Q: The target is a PTS sugar transporter from Eubacteriales, possibly a single domain of it.

Its sequence is: MREVYVNIGSVEKAKGLNGVLRKLEGDFDLVQGRATIDAKSFLGILSMDLSKSVKLIIHDSDSVDMTLLEEYMA

The starting binder is a nanobody: QLQLVETGGGLVKPGGSLRLSCVVSGFTFSAVLMAWVRQAPGKELEWVSSILLSNGKKYYEDSVKGRFTISTDNAKNTLYLQMSSLKPEDTAVYYCARLELGPRLHIYWGQGTQVTVSS

Modelled complex:
Amino acid sequence: MREVYVNIGSVEKAKGLNGVLRKLEGDFDLVQGRATIDAKSFLGILSMDLSKSVKLIIHDSDSVDMTLLEEYMA
Amino acid sequence: QLQLVETGGGLVKPGGSLRLSCVVSGFTFSAVLMAWVRQAPGKELEWVSSILLSNGKKYYEDSVKGRFTISTDNAKNTLYLQMSSLKPEDTAVYYCARLELGPRLHIYWGQGTQVTVSS
């Protein structure tokens, strides 16, 4: 398991991140404050305050190519 | 139990306007977001607009920016979508969605309302 912070900032980046994660195996969560959402849910991503960084939890982190996420990294 | 009821759809000529309403009723938890999502015949669901209830921030799909306005009336538990400068490509069933934070995050959907933009 690995935790990283991402900057989404816009609907376009939300679509991009959602698209990348939906193609990957495993579970991904976004956490902001007390809320935890499935990052494979586009409406879930939009429920976050995108003007602030959001924590991404990568549950099966050993199988994930982190270079795919670089453009979103905080 | 929670119900979402959309109204305001119909047939309109290109360039016309419609106002969609979504009335929320029943027992609810804390809502975090409400949204409009549409589906054209034979196409995938397409997100149109959303409003983040914690701070009122509004988001729009690029193709509707400047033509559609999302808003809420908390006294009436109603979400609105004001649509103007309508185009044939806006033809779809429009669904209201509400995301609630209860024991877990859950999405509630309305039944949809048909919008048809045609000469």

What is the site like?

A: On the target, it spans V11, K15, F42, L43, G44, L46 and S47 in helices, A35, T36 and I37 in a strand, and R34 and M48 in loops. Every structure and binding effect discussed here is a computed prediction, not a measurement. Each round is compared with the parent, the best design so far.

Q: Good or bad for binding: S50→G + Y59→F, both in the binder's CDR2?

A: Bad, by prediction. Neither this variant nor the starting design can be placed reliably on the target, so no contacts explain the drop.

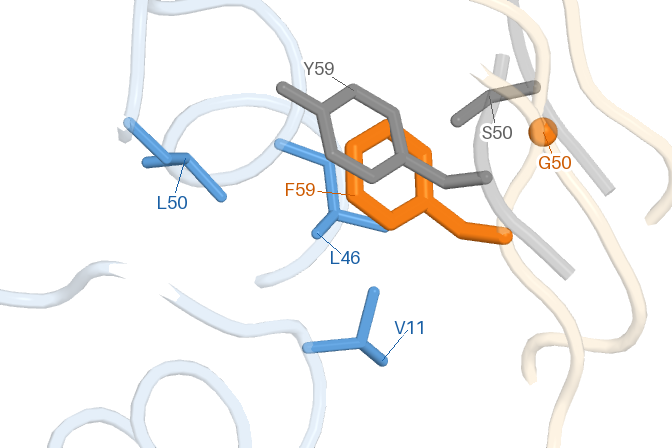
S50→G + Y59→F near target V11, L46 and L50, with old side chains gray, new ones orange and target residues blue. These views use one predicted model apiece and draw its polar contacts as dashes; the text counts only contacts that most of the models share.

Q: Y59→W + L105→I, in CDR2 and CDR3: keep or toss?

A: Toss; predicted binding worsens. One mutation enlarges an aromatic ring and the other moves a branch point, but with the binding geometry still uncertain, the cause is unclear.

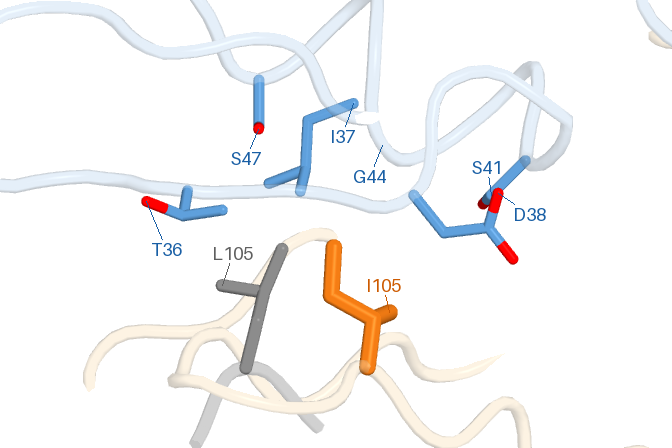
L105→I beside target T36, I37, G44 and S47.

Q: Is binding increased, decreased or unchanged by H106→R in CDR3?

A: About unchanged in the prediction. The longer, positively charged side chain leaves the placement unresolved, and the starting design remains the parent.

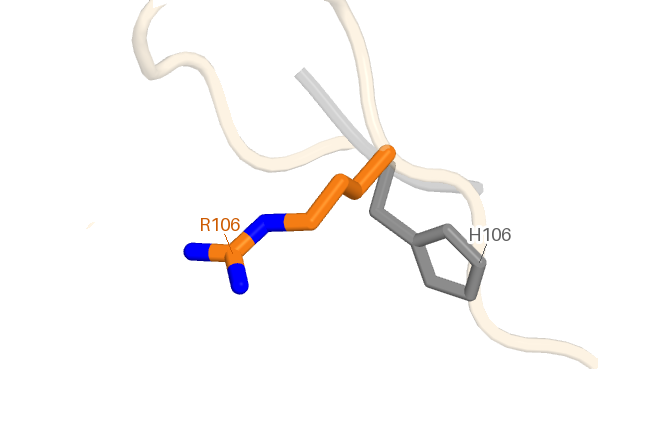
H106→R, with no target residue near enough to draw.

Q: Is L33→T + P103→M, in CDR1 and CDR3, good or bad?

A: Good, as modelled, and this becomes the parent. A credible binding arrangement now appears: binder T33 grazes target L46 and S47, and binder M103 forms a backbone-to-backbone hydrogen bond with target T36. Proline restricts the backbone and lacks an amide hydrogen, so replacing it may help the loop pair with that strand, though neither mutation is tested alone.

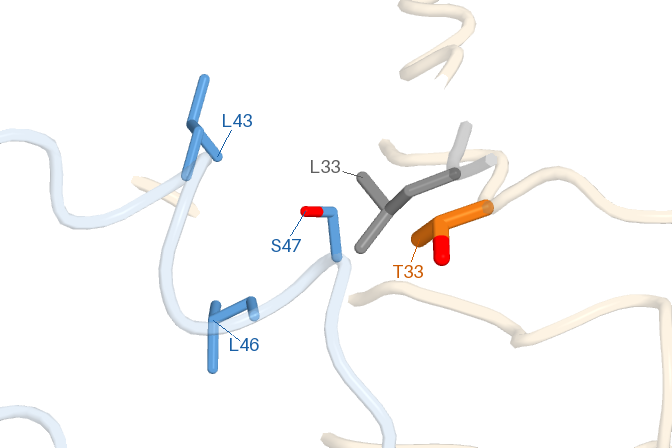
L33→T near target L43, L46 and S47.

Q: Keep or toss L101→I + M103→G, both in CDR3?

A: Toss; computed binding weakens. In the parent, L101 rests against target A35, S47 and M48, and M103 bonds to target T36. The variant has no dependable placement. Glycine's flexibility or isoleucine's branching near the backbone could unsettle the loop.

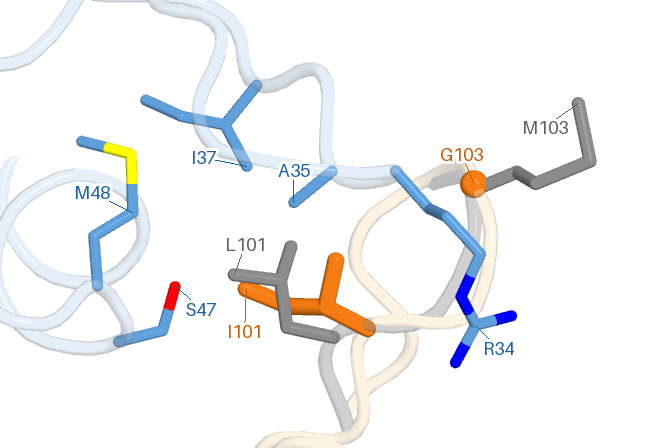
L101→I + M103→G near target R34, A35, I37, S47 and M48.

Q: How would you classify the effect of I107→L in CDR3?

A: Predicted binding is decreased. Binder I107 sits against target L43, whereas with leucine the docking becomes uncertain. The two side chains are equal in size and both hydrophobic, which suggests that shape matters here.

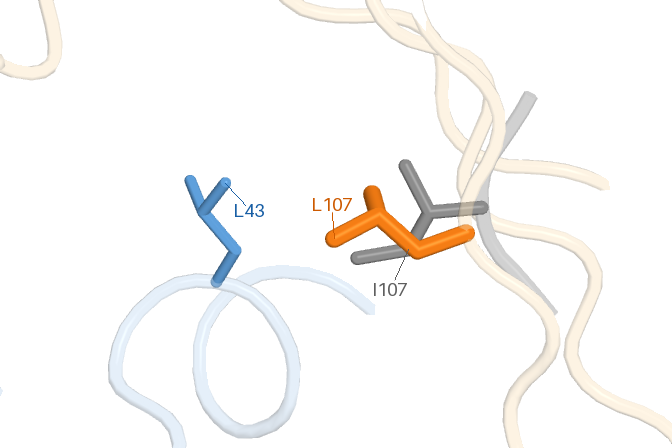
I107→L beside target L43.

Q: Good or bad for binding: T33→D + L105→Q?

A: Bad, with a large predicted loss. The parent's T33 brushes target L46 and S47, and its L105 skims target T36, I37, L43, G44 and S47. The variant cannot be positioned with confidence. A charge or a polar amide may be costly to shield from water beside these hydrophobic residues.

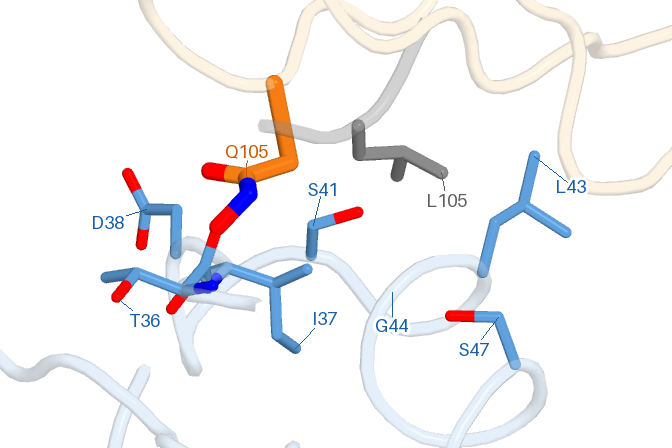
L105→Q near target T36, I37, L43, G44 and S47.

Q: N55→H + G102→V, in CDR2 and CDR3: keep or toss?

A: Either. Modelled binding is about the same, so the parent stays. Binder position 55 makes no consistent contact before or after, and position 102 only grazes target R34 and A35 as glycine or valine. Both appear peripheral.

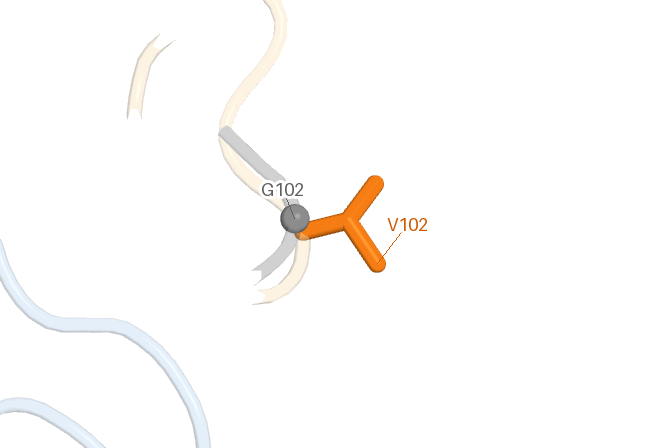
G102→V, with no target residue close enough to show.

Q: Does T33→V + K57→E, in CDR1 and CDR2, increase binding, decrease it or leave it unchanged?

A: It decreases predicted binding, and the placement becomes unreliable. The parent's T33 meets target L46 and S47 only lightly, and its K57 has no steady partner, so the contacts do not explain the loss.

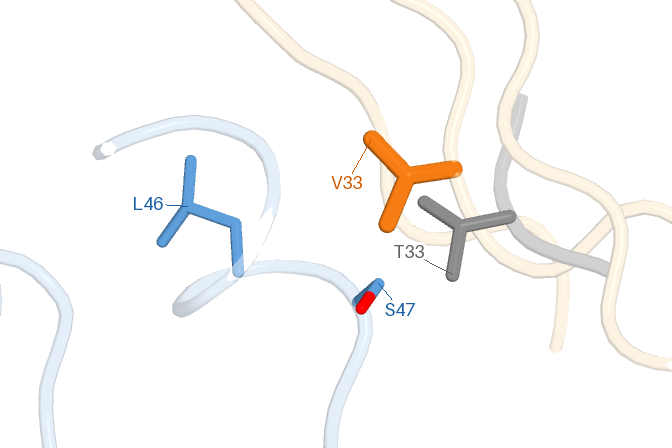
T33→V beside target L46 and S47.

Q: Is Y59→S + L99→N, in CDR2 and CDR3, good or bad?

A: Bad, by a wide margin in the prediction. The parent's Y59 lies against target V11, and its L99 against target L43 and S47; the variant has no clear docking. Smaller polar side chains probably cover these hydrophobic spots poorly, though the blame cannot be divided.

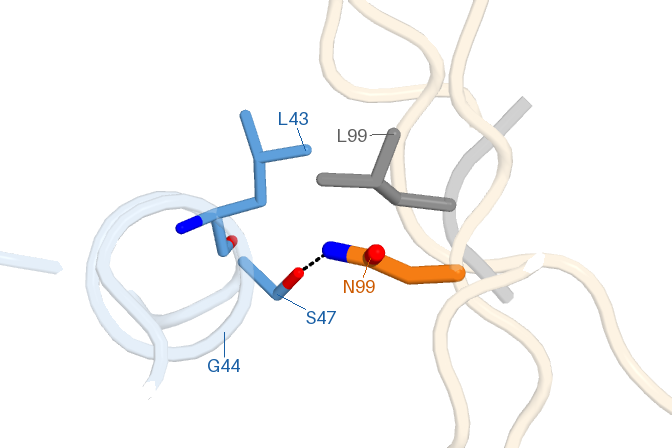
L99→N near target L43, G44 and S47.

Q: L52→R in CDR2: keep or toss, binding-wise?

A: Keep; predicted binding improves, making this the parent. Binder L52 has no lasting contact, but R52 hydrogen-bonds to the backbone of target S47 and M48 and leans on target D49. Arginine's length and hydrogen-bond donors likely let it reach carbonyls exposed where the helix ends.

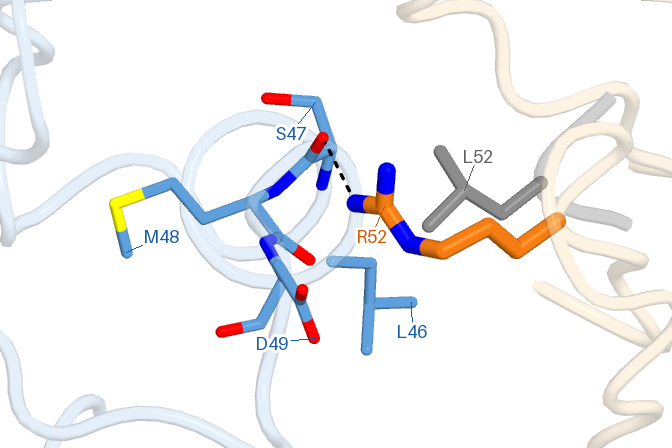
L52→R near target L46, S47, M48 and D49.

Q: Increased, decreased or unchanged with Y59→F + I107→F?

A: Sharply decreased, as computed. The parent's Y59 and I107 contact target V11 and L43 respectively, while the variant's position is uncertain. A ring at 107 may fit poorly, consistent with the sensitivity to leucine there, but losing the hydroxyl at 59 could also contribute.

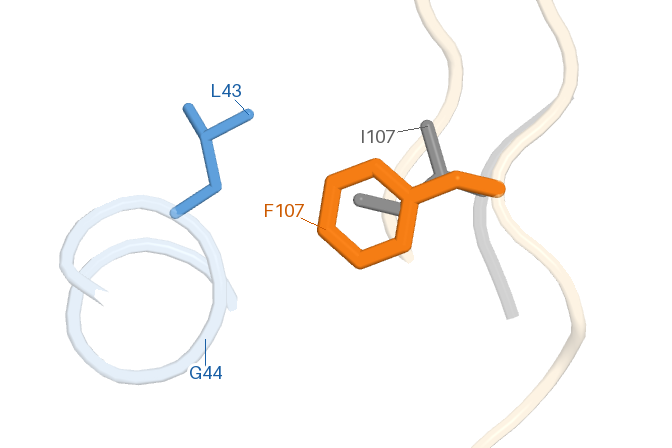
I107→F near target L43 and G44, with the variant laid onto the parent's pose.

Q: Good or bad: L99→I + R104→K, both in CDR3?

A: Bad, according to the prediction. Binder position 99 keeps target L43 but loses S47, while position 104 brushes target T36 either way. Elsewhere, binder R52 gains a hydrogen bond to the backbone of target L46, and binder L105 settles against target G44. The lost contact may matter, and added contacts evidently do not guarantee a better design.

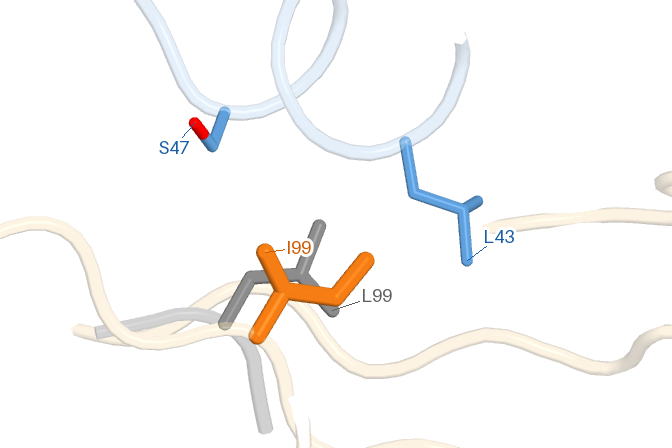
L99→I beside target L43 and S47.

Q: Keep or toss L99→W + L105→N?

A: Toss; expected binding falls steeply, and no trustworthy placement remains. The parent's L99 covers target L43 and S47, and its L105 lightly touches both that helix and the nearby strand. Tryptophan may be too bulky, asparagine too polar, or both.

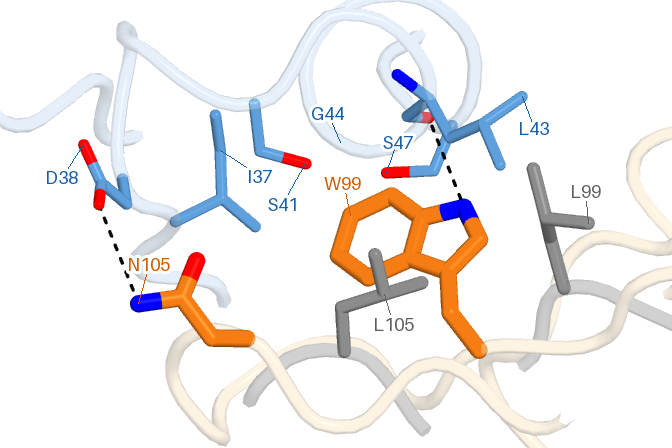
L99→W + L105→N near target I37, S41, L43, G44 and S47.

Q: How do you classify L101→V + R104→K?

A: Modelled binding is decreased. Binder position 101 retains target A35 and S47 but loses M48, and binder R52 loses its bond to that methionine's backbone. Binder position 104 still just touches target T36. Valine may be too short, although R104→K appears in two weaker variants and could share the blame.

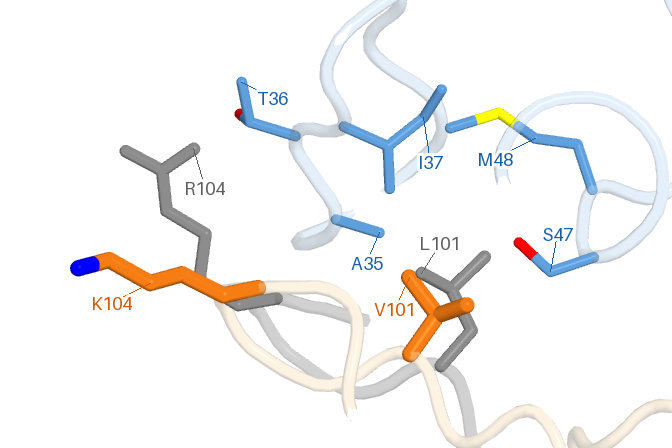
L101→V + R104→K near target A35, T36, I37, S47 and M48.

Q: Good or bad for binding: T33→L + Y59→E?

A: Good, with a large predicted gain, and both are carried forward. The restored binder L33 grazes only target L46, where threonine also reaches S47. Binder E59 lies against target V11, as tyrosine does. Binder V32 now meets target S47, and binder R52 gains a bond to the backbone of target L46. The loops may seat better, or glutamate may suit a site containing target K15, though no salt bridge between them is seen. Neither mutation can be credited alone.

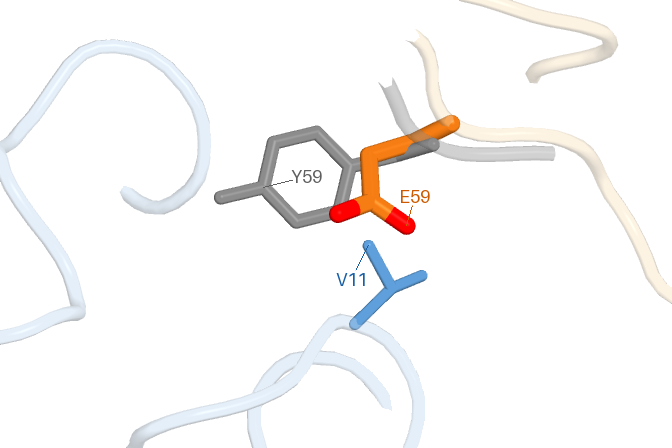
Y59→E beside target V11.

Q: Which design is best overall?

A: That one, which differs from the start by L52→R + Y59→E + P103→M. Its predicted binding is far better than the starting design's, with moderate confidence in the interface.

Its sequence is: QLQLVETGGGLVKPGGSLRLSCVVSGFTFSAVLMAWVRQAPGKELEWVSSIRLSNGKKEYEDSVKGRFTISTDNAKNTLYLQMSSLKPEDTAVYYCARLELGMRLHIYWGQGTQVTVSS

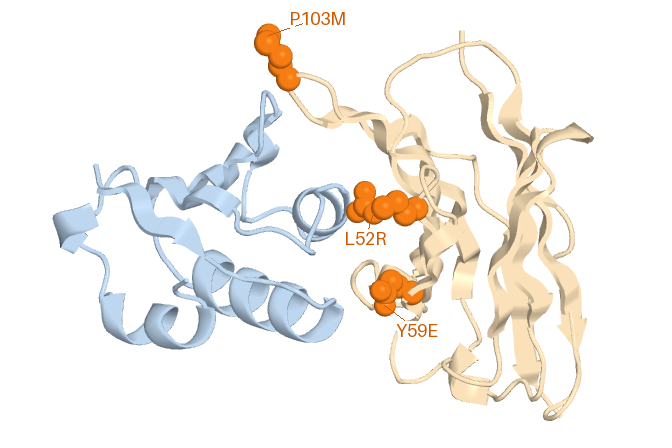
The final complex, with the target pale blue, the binder pale orange and side chains that differ from the start as orange spheres.

Q: What does this target want from a binder?

A: The predictions favor hydrophobic cover for its helical patch. Binder L99 and I107, with framework V37 and W109, surround target L43, while framework W47 lies against target V11, F42 and L46. Binder L101 spans target A35, S47 and M48, and binder V32 adds contact with S47.

They also favor polar anchors around that patch: a long donor, binder R52, for the backbone of target L46 and M48; an acid, framework E61, for a salt bridge with target K15; and a CDR3 backbone that pairs with target T36, as at M103, with binder R104 resting alongside. Against target V11, the favored design has E59, in combination with L33.

They argue against reshaping binder L99, L101 or I107, even conservatively, and against polar replacements for L105. Only the warning at 107 rests on a single mutation; the others come from pairs and are less certain.